Side-chain changes in a nanobody against a 4-vinyl reductase

The target was a 4-vinyl reductase from Chloroflexota, or possibly one domain of it: MTSTPRDVAESGQLAYAFPNKMGRILLLAMEEVMGQNGLMAILNLANLRHLQGRYPPNNFDLDFLFDDVSRLFTALDEMYGPRGGRSLALRIGRACFRFGIKDFGPMLGVADLAFRVVPLEMKIRIGLEVSAEVFNRFSDHRVRLGEDEEYLLWVVDRCGVCWGRETAAPSCHATVGFLQEGLYWVSGGRNFEVEEVACIAAGDETCTVQIGRQPVD

The starting binder was a nanobody of 120 residues: QVQLQESGGGLVQPGGSLRLSCAASGFTLRMYTIYWVRQAPEKGLEWVSTITSGDGSTYYKDSVKGRFTVSRDNAKNTLYLQMNSLKPEDAAQYYCATVGLEDGQPRSYRGQGTQVTVSS

Predicted starting complex, target first:
Amino acid sequence: MTSTPRDVAESGQLAYAFPNKMGRILLLAMEEVMGQNGLMAILNLANLRHLQGRYPPNNFDLDFLFDDVSRLFTALDEMYGPRGGRSLALRIGRACFRFGIKDFGPMLGVADLAFRVVPLEMKIRIGLEVSAEVFNRFSDHRVRLGEDEEYLLWVVDRCGVCWGRETAAPSCHATVGFLQEGLYWVSGGRNFEVEEVACIAAGDETCTVQIGRQPVD
Amino acid sequence: QVQLQESGGGLVQPGGSLRLSCAASGFTLRMYTIYWVRQAPEKGLEWVSTITSGDGSTYYKDSVKGRFTVSRDNAKNTLYLQMNSLKPEDAAQYYCATVGLEDGQPRSYRGQGTQVTVSS
């Protein structure tokens, strides 16, 4: 495919993207958390005014650029400060999972009796695997799973959340929120430790999120 | 298109051994966490063992530790459950299972199962 919409982003970087369906989920999540007026203000600040009242279509076309996503989160930090922006991004991430379940899989196998008898740590591993496969298969976001002695690891090699940003500390708070809510959902209501310990925007090779193997509650 | 097919069940005496196979098609087995469950009459489903994606770490229900071994042959895209020192309580229909994507939706997959009967 030559001369497609994915040739070059406005910043001169490769035009990596999420599918429109994920962009739509993000805007719905932002509206839930911030209200319509809050979302309109963020879209204006992010130079995405064409999305005001006109969310991305509900399809799998790769047209919602990484640059658009990262500008939305940059706008949160600009408008609300880093602490306020972090708080909102966490909540937005959790909401993205809740909306995403409606579109990407109401059944992570939880209705299947065979899955219900699987031990809790295995349930969260399977949930993470499916979530990573959704991003890898349907977007330019690139996720692999890892682990060490203490943690399961969500490792992002190409990250749309912090794309093109430079930050003093890990900044993919929406990813943390998404994982918090996903783990809560797949476990049947258990909370897990989730922390981003490396971030490409902060100068690291990957965005890496640590996930506790045991629930905290 | 993900499919799993179990085989290798049969009749065995207490203390005997069987090796169950789980042949996978439509996906690369080592990329997914695969689990064995079993169903006996008058009991609900029980988890038996798991082999994780990638490095293949293995986990077992306490009552089968030391007797059962799960392994993976990536070249044949097949999972095995070696069952030694079989007991009457191990008699069940055994299934291998995983969760994957079909048309962008998470879906549970398991085969038809294979019957293990333990009798003196």
């Amino acid at each position: 495919m030559t001369s497609t919409p994915r040739d070059v982003a406005e910043s001169g970087q490769l035009a990596y993207a999420f599918p429109n369906k994920m962009g739509r989920i993000l805007l719905l999540a932002m509206e839930e958390v911030m209200g319509q007026n809050g979302l309109m203000a963020i879209l204006n600040l992010a130079n995405l005014r064409h999305l005001q009242g006109r969310y991305p279509p509900n399809n799998f076309d790769l047209d919602f650029l990484f640059d658009d996503v990262s500008r939305l989160f940059t706008a949160l930090d600009e408008m609300y400060g880093p602490r306020g922006g972090r708080s909102l991004a966490l909540r937005i991430g959790r909401a993205c999972f809740r909306f995403g379940i409606k579109d990407f899989g109401p059944m992570l196998g939880v209705a299947d009796l065979a899955f219900r008898v699987v031990p809790l740590e295995m349930k969260i591993r399977i949930g993470l695997e499916v979530s990573a496969e959704v991003f890898n298969r349907f977007s330019d976001h690139r996720v692999r799973l890892g682990e060490d002695e203490e943690y399961l690891l969500w490792v992002v090699d190409r990250c749309g959340v912090c794309w093109g940003r430079e930050t003093a500390a890990p900044s993919c708070h929406a990813t943390v929120g998404f994982l918090q809510e996903g783990l809560y959902w797949v476990s049947g209501g258990r909370n897990f430790e989730v922390e981003e310990v490396a971030c490409i925007a902060a100068g690291d090779e990957t965005c890496t999120v640590q996930i506790g193997r045991q629930p905290v509650d | 298109q993900v499919q799993l097919q179990e085989s290798g069940g049969g009749l065995v005496q207490p203390g005997g051994s069987l090796r169950l196979s789980c042949a996978a098609s439509g996906f690369t087995l080592r990329m997914y966490t695969i689990y064995w469950v079993r169903q006996a009459p008058e009991k609900g489903l029980e988890w038996v063992s798991t082999i994780t994606s990638g490095d293949g770490s293995t986990y077992y229900k306490d009552s089968v530790k030391g007797r059962f071994t799960v392994s993976r042959d990536n070249a044949k895209n097949t999972l095995y459950l070696q069952m030694n020192s079989l007991k009457p309580e191990d008699a069940a229909q055994y299934y291998c299972a995983t969760v994957g994507l079909e048309d962008g939706q998470p879906r549970s997959y398991r085969g038809q199962g294979t019957q293990v009967t333990v009798s003196s």

The site was largely helical. Target residues Ala114, Phe115, Val117, Val118, Met122, Ile126 and Val130 formed a hydrophobic surface, bordered by the charged Asp112, Arg125, Glu129 and Glu133 and by the loop following Phe104. The nanobody met it with all three CDRs and part of its framework. Residues are numbered sequentially along each chain, not by an antibody scheme.

All structures and effects on binding were computed rather than measured. Each step began from the best design so far, called the parent.

1. With phenylalanine in place of Thr50 in CDR2, predicted binding moved downward. The ring kept threonine's contact with target Met122 and also reached Ile126, but binder Tyr32 lost its hold on target Glu133, and binder Thr33 lost a backbone hydrogen bond to target Glu129. The bulky ring may have shifted CDR1. The parent was retained.

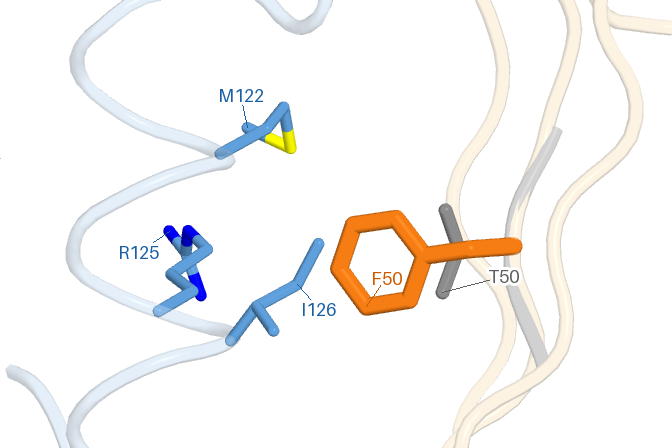
Phenylalanine (orange) in place of Thr50 (gray, overlaid on the new pose), with target Met122, Arg125 and Ile126 (blue). These views use one predicted model apiece and draw its polar contacts as dashes; the text goes by what most predictions agree on, which may be fewer bonds.

2. The variant with isoleucine in place of Pro106 in CDR3 was predicted to be a greatly improved binder. Isoleucine touched less of the target loop, but stayed against target Phe104 and Val130 and formed a backbone-to-backbone hydrogen bond with Phe104. Proline has no amide hydrogen to donate, so freeing the backbone while keeping a hydrophobic side chain probably helped. Binder Leu101 also gained a backbone hydrogen bond to target Arg137. This variant became the parent.

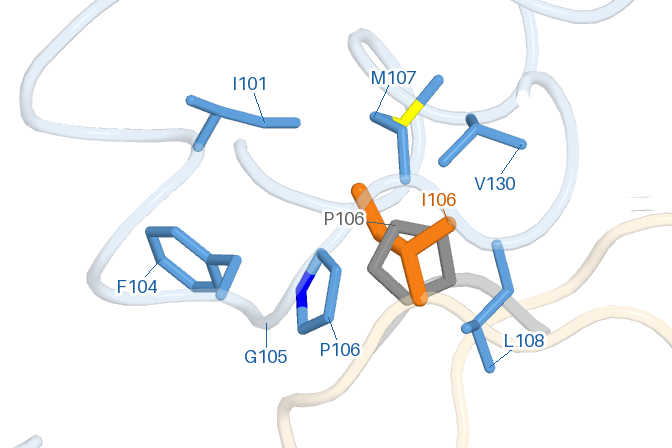
Isoleucine in place of Pro106, with target Phe104 through Leu108 and Val130.

3. With isoleucine in place of Thr33 in CDR1 and leucine in place of Thr50, computed binding improved relative to the parent. Ile33 gave up threonine's hydrogen bonds to target Glu129 and lay against that residue and Ile126. Leu50 contacted target Ile126 instead of Met122, which binder Trp47 now covered. Better hydrophobic packing plausibly outweighed the lost polar contacts, although neither change was tested alone. Both were carried forward.

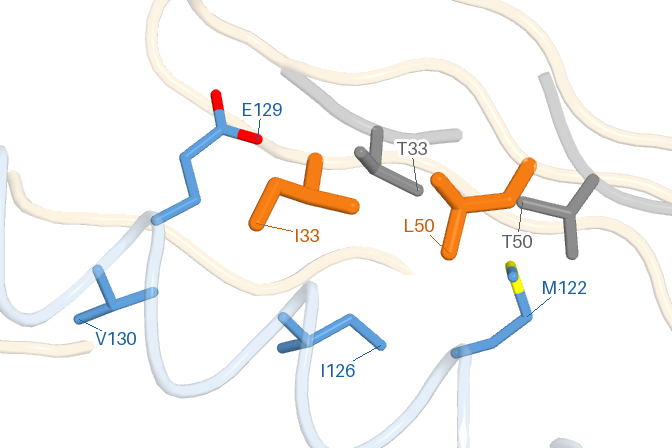
Isoleucine in place of Thr33 and leucine in place of Thr50, with target Met122, Ile126 and Glu129.

4. Tyrosine in place of Val99 with valine in place of Ile106, both in CDR3, was predicted to reduce affinity. Tyr99 added a hydrogen bond to target Glu129, while the shorter Val106 kept its backbone bond but no longer packed against target Phe104 or Met107. Binder Tyr35, Trp47 and Leu50 also lost hydrophobic contacts, which the new bond apparently could not offset. The pair was dropped.

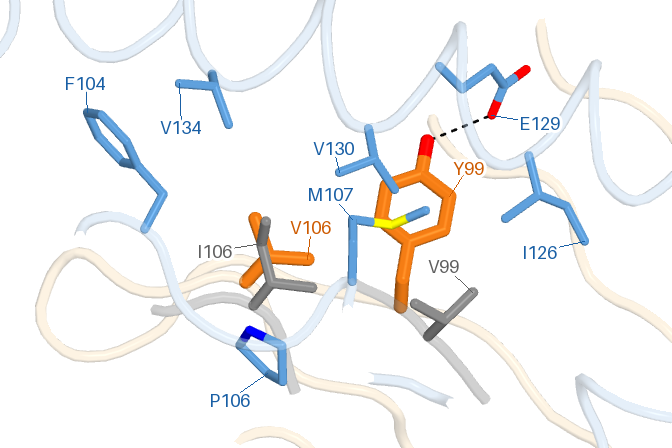
Tyrosine in place of Val99 and valine in place of Ile106, with target Phe104, Ile126, Glu129 and Val130.

5. Next to the parent, the variant with isoleucine in place of Val99 was modelled to bind about equally well. The side chain left target Ile126 for Met107, Gly109 and Phe115. Hydrogen bonds to the target backbone formed elsewhere, while the one from binder Gln105 to target Asp103 disappeared. Gains and losses seemed to cancel, and the parent stayed.

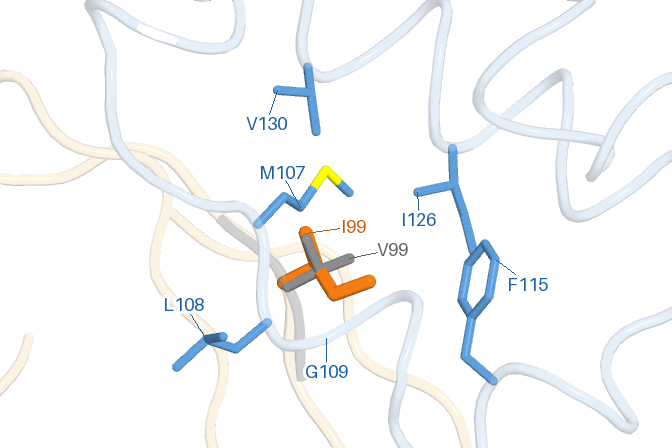
Isoleucine in place of Val99, with target Met107, Gly109, Phe115 and Ile126.

6. Glycine in place of Ser53 in CDR2 left predicted binding about level. The serine hydroxyl's hydrogen bond to target Glu129 vanished while the backbone bond remained, suggesting that the hydroxyl contributed little. The change was not adopted.

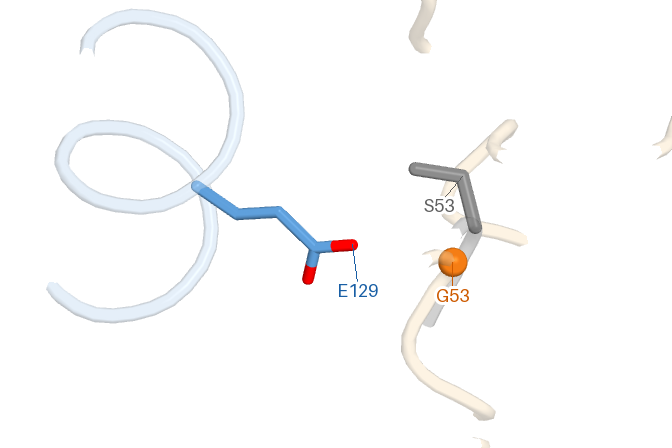
Glycine in place of Ser53, with target Glu129.

7. The variant with glutamate in place of Met31 in CDR1 behaved in the model as a binder equivalent to the parent. Both side chains only grazed target Arg137, and no salt bridge formed despite the newly opposite charges. Methionine was kept.

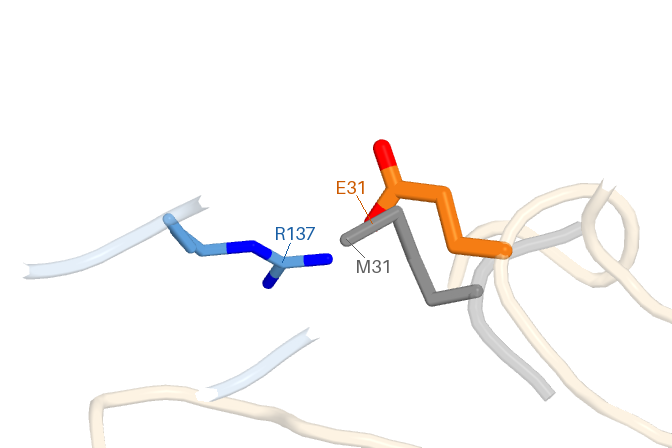
Glutamate in place of Met31, with target Arg137.

8. With valine in place of Thr52 in CDR2 and glutamate in place of Leu101 in CDR3, predicted binding deteriorated sharply. The complex could not be modelled reliably, leaving only the parent's contacts to reason from. There Thr52 lay against target Glu129, and Leu101 against target Glu133, Val134, Arg137 and Phe138. A carboxylate would probably suit neither leucine's hydrophobic neighbours nor the acidic one, though the valine may also have contributed. Neither change was kept.

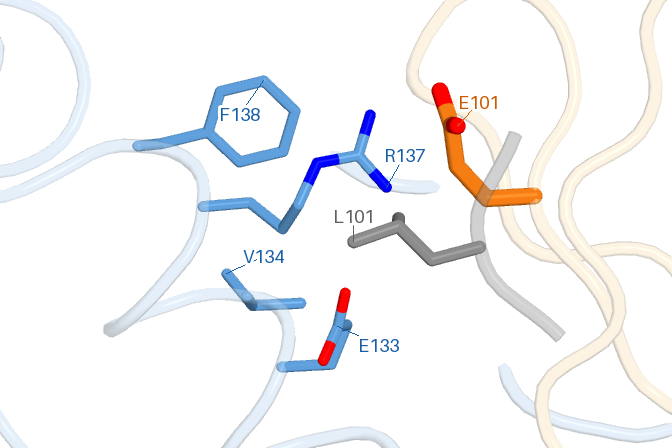
Glutamate in place of Leu101, overlaid on the parent's pose, with target Glu133, Val134, Arg137 and Phe138.

9. Methionine in place of Tyr35 in CDR1 was computed to lower affinity. The tyrosine had spanned target Ala114, Phe115 and Val118, whereas methionine reached only Val118. A broad ring appeared to cover this patch better than a narrow, flexible chain, and it was retained.

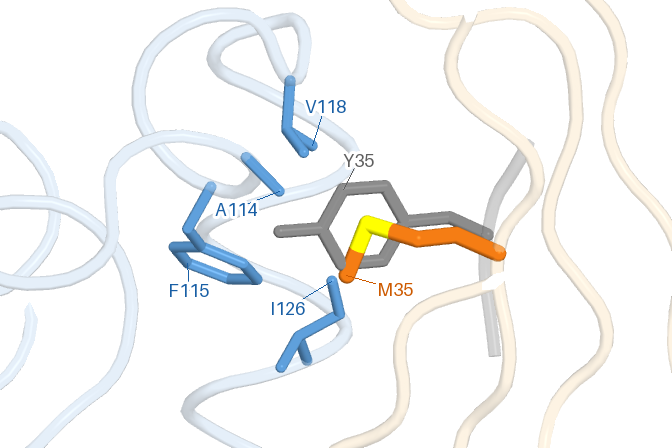
Methionine in place of Tyr35, with target Ala114, Phe115 and Val118.

10. The variant with proline in place of Tyr59 in CDR2 and tyrosine in place of Ile106 was expected to bind far worse than the parent. Pro59 still touched target Met122 but lost both packing and a hydrogen bond with Arg125. Tyr106 kept the backbone bond and reached further, to target Pro106 and Val134. Proline may have strained its strand, or the new ring may have crowded CDR3. Both were discarded.

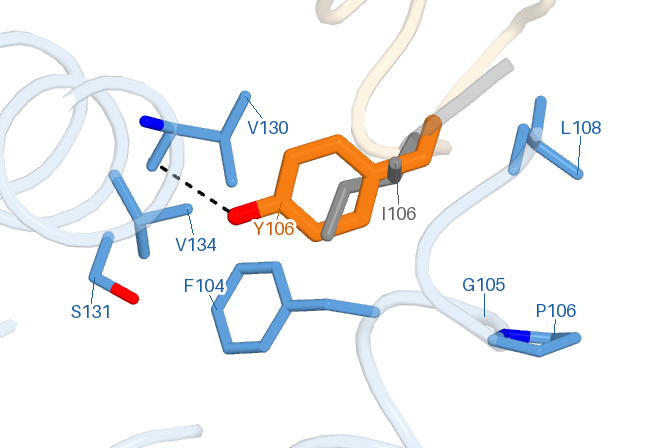
Tyrosine in place of Ile106, with target Phe104, Pro106, Val130 and Val134.

11. Isoleucine in place of Tyr59, with lysine in place of Gly104 in CDR3, sent predicted binding downward. Ile59 stayed against target Met122 and Arg125 but could not hydrogen-bond to the arginine. Where glycine had hardly met the target, Lys104 reached its Phe60 and Phe138, and binder Gln105 lost its bond to target Asp103. The new packing apparently did not repay the losses, and the parent stood.

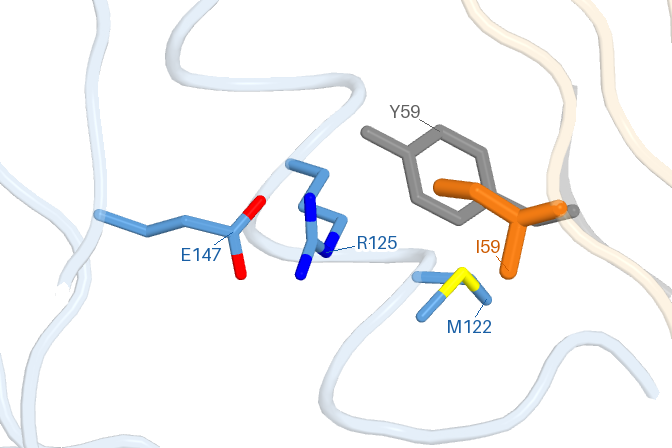
Isoleucine in place of Tyr59, with target Met122, Arg125 and Glu147.

12. The variant with isoleucine in place of Tyr59 and leucine in place of Gly104 was modelled as a severely compromised binder and set aside. It differed from step 11 only at binder position 104, so leucine suited that position less well than lysine. The contacts were the same and did not explain the gap, though a polar residue may be easier to solvate there.

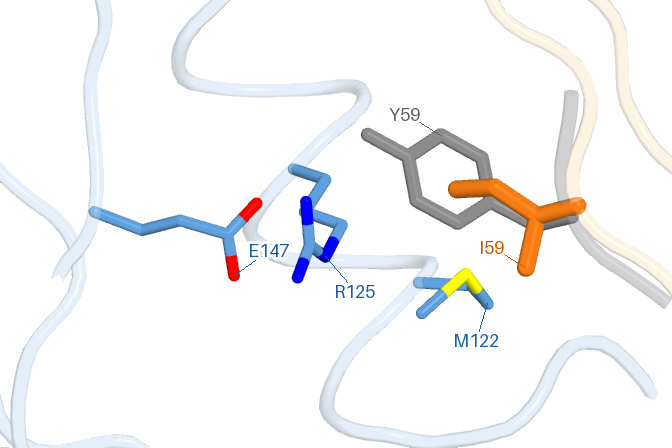
Isoleucine in place of Tyr59 in this variant, beside target Met122, Arg125 and Glu147.

13. With aspartate in place of Gly54 in CDR2 and arginine in place of Gly104, computed binding persisted essentially unchanged. Asp54 kept the backbone bond to target Glu129 and added packing, but brought two negative charges together. Arg104 reached target Phe60 and Phe138, and binder Gln105 again lost its bond. Tolerance of that loss here hinted that removing Tyr59 had mattered in steps 11 and 12. The parent was kept.

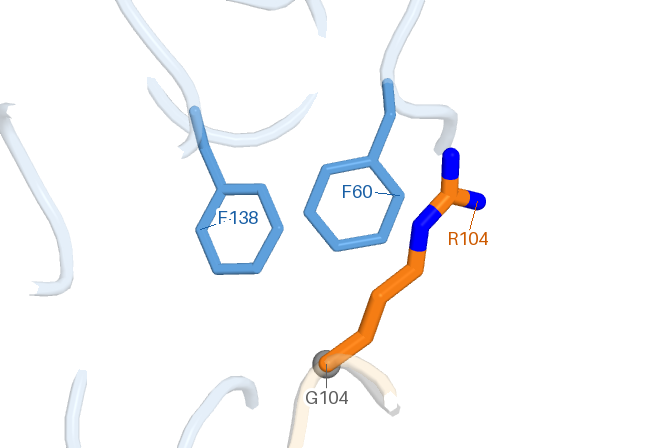
Arginine in place of Gly104, with target Phe60 and Phe138.

14. Aspartate in place of Ile106 was predicted to reduce affinity greatly. The backbone bond with target Phe104 was lost, as was packing against Phe104, Met107 and Val130, leaving only a contact with target Pro106. A short, charged side chain was probably costly to bury among these hydrophobic groups. Isoleucine remained.

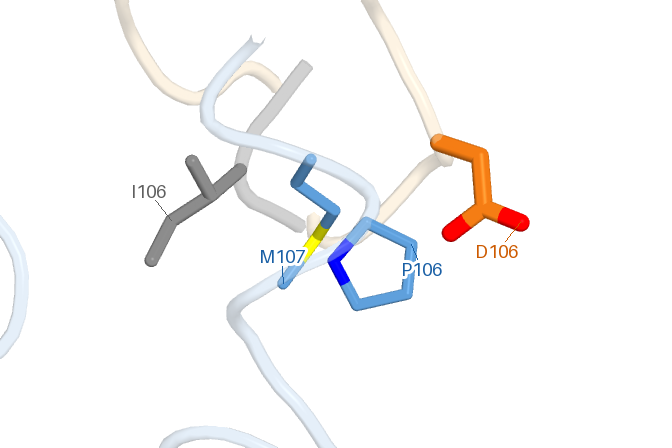
Aspartate in place of Ile106, with the parent overlaid on the new pose beside target Pro106 and Met107.

15. Next to the parent, the variant with tyrosine in place of Leu50 and phenylalanine in place of Tyr59 was computed to bind far worse. Tyr50 contacted target Met122, Arg125 and Ile126 and hydrogen-bonded to Glu129, while Phe59 kept its packing but lacked the hydroxyl that had bonded to target Arg125. Excess bulk at binder position 50, as suspected in step 1, or the missing hydroxyl could have been responsible. The pair was dropped.

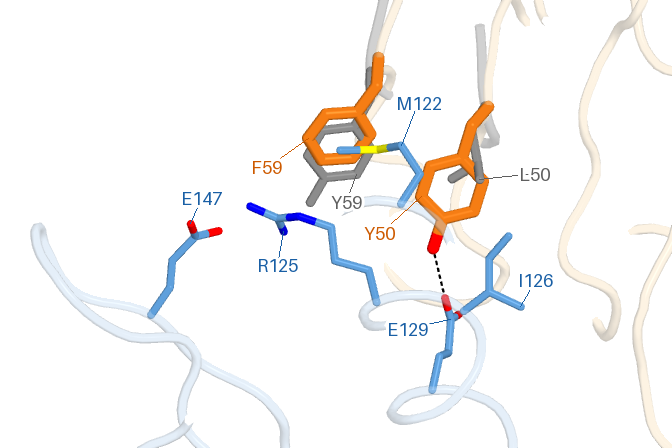
Tyrosine in place of Leu50 and phenylalanine in place of Tyr59, with target Met122, Arg125, Ile126 and Glu129.

16. With tryptophan in place of Tyr35 and glutamate in place of Leu101, predicted binding fell steeply. No dependable model of the complex emerged, as in step 8. The shared glutamate was the likeliest cause, although tryptophan might also have been too large for the patch at target Ala114, Phe115 and Val118. The parent was retained.

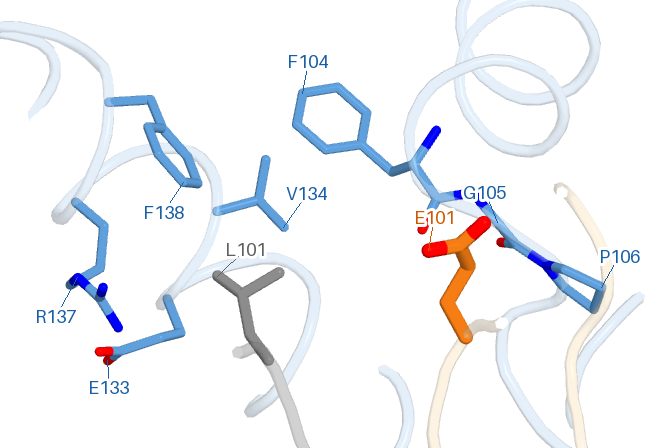
Glutamate in place of Leu101, overlaid on the parent's pose, with target Phe104, Glu133, Val134, Arg137 and Phe138.

17. The variant with alanine in place of Ser53 and aspartate in place of Gly104 was predicted to be an improved binder. Ala53 kept only the backbone bond to target Glu129, as glycine had in step 6. Asp104 lay against target Phe60 and, unlike the lysine, leucine and arginine variants, this one preserved the bond from binder Gln105 to target Asp103. A short polar side chain may have added contact without disturbing CDR3, but neither change was isolated. Both were kept.

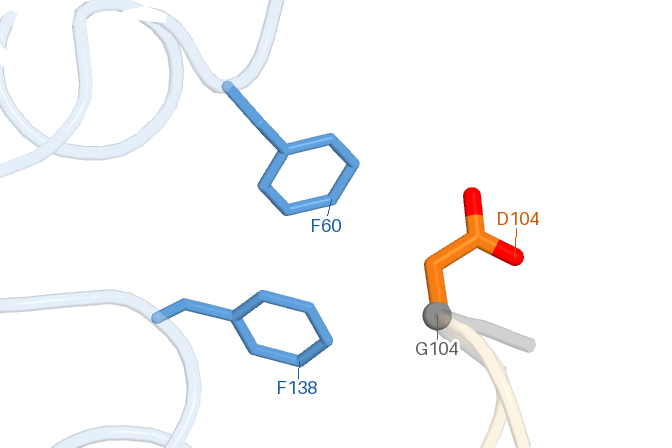
Aspartate in place of Gly104, with target Phe60 and Phe138.

The best design came from step 17 and carried Ile33, Leu50, Ala53, Asp104 and Ile106. Its interface was modelled with confidence, and it was predicted to bind far better than the starting nanobody. Its sequence was: QVQLQESGGGLVQPGGSLRLSCAASGFTLRMYIIYWVRQAPEKGLEWVSLITAGDGSTYYKDSVKGRFTVSRDNAKNTLYLQMNSLKPEDAAQYYCATVGLEDDQIRSYRGQGTQVTVSS

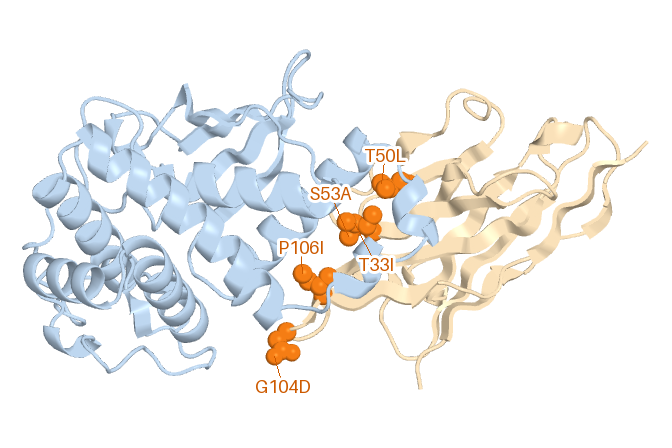
The final complex, with the target in pale blue, the binder in pale orange and the changed side chains as orange spheres.

Against this target, the predictions favored hydrophobic side chains of fitting size. The clearest case was binder Ile106, which combined packing against target Phe104 and Val130 with a backbone hydrogen bond. The favored design also placed aliphatic Ile33, Leu50 and Val99 around target Ile126, Leu101 against target Val134 and Phe138, and the Tyr35 ring over target Ala114, Phe115 and Val118. Its framework residues Val37, Leu45 and Trp47 covered target Val117, and its Arg110 paired with target Asp112, though these were never varied.

Among polar contacts, the predictions favored keeping binder Tyr59 bonded to target Arg125, whereas target Glu129 seemed adequately served by the backbone of small residues at binder positions 53 and 54. At binder position 104, aspartate fared best, in company with Ala53. The predictions argued against aspartate at binder position 106, methionine at 35 and aromatic rings at 50 and, from paired changes only, against glutamate at 101, leucine at 104 and replacing Tyr59. Added contacts were a poor guide on their own, particularly when existing ones were lost.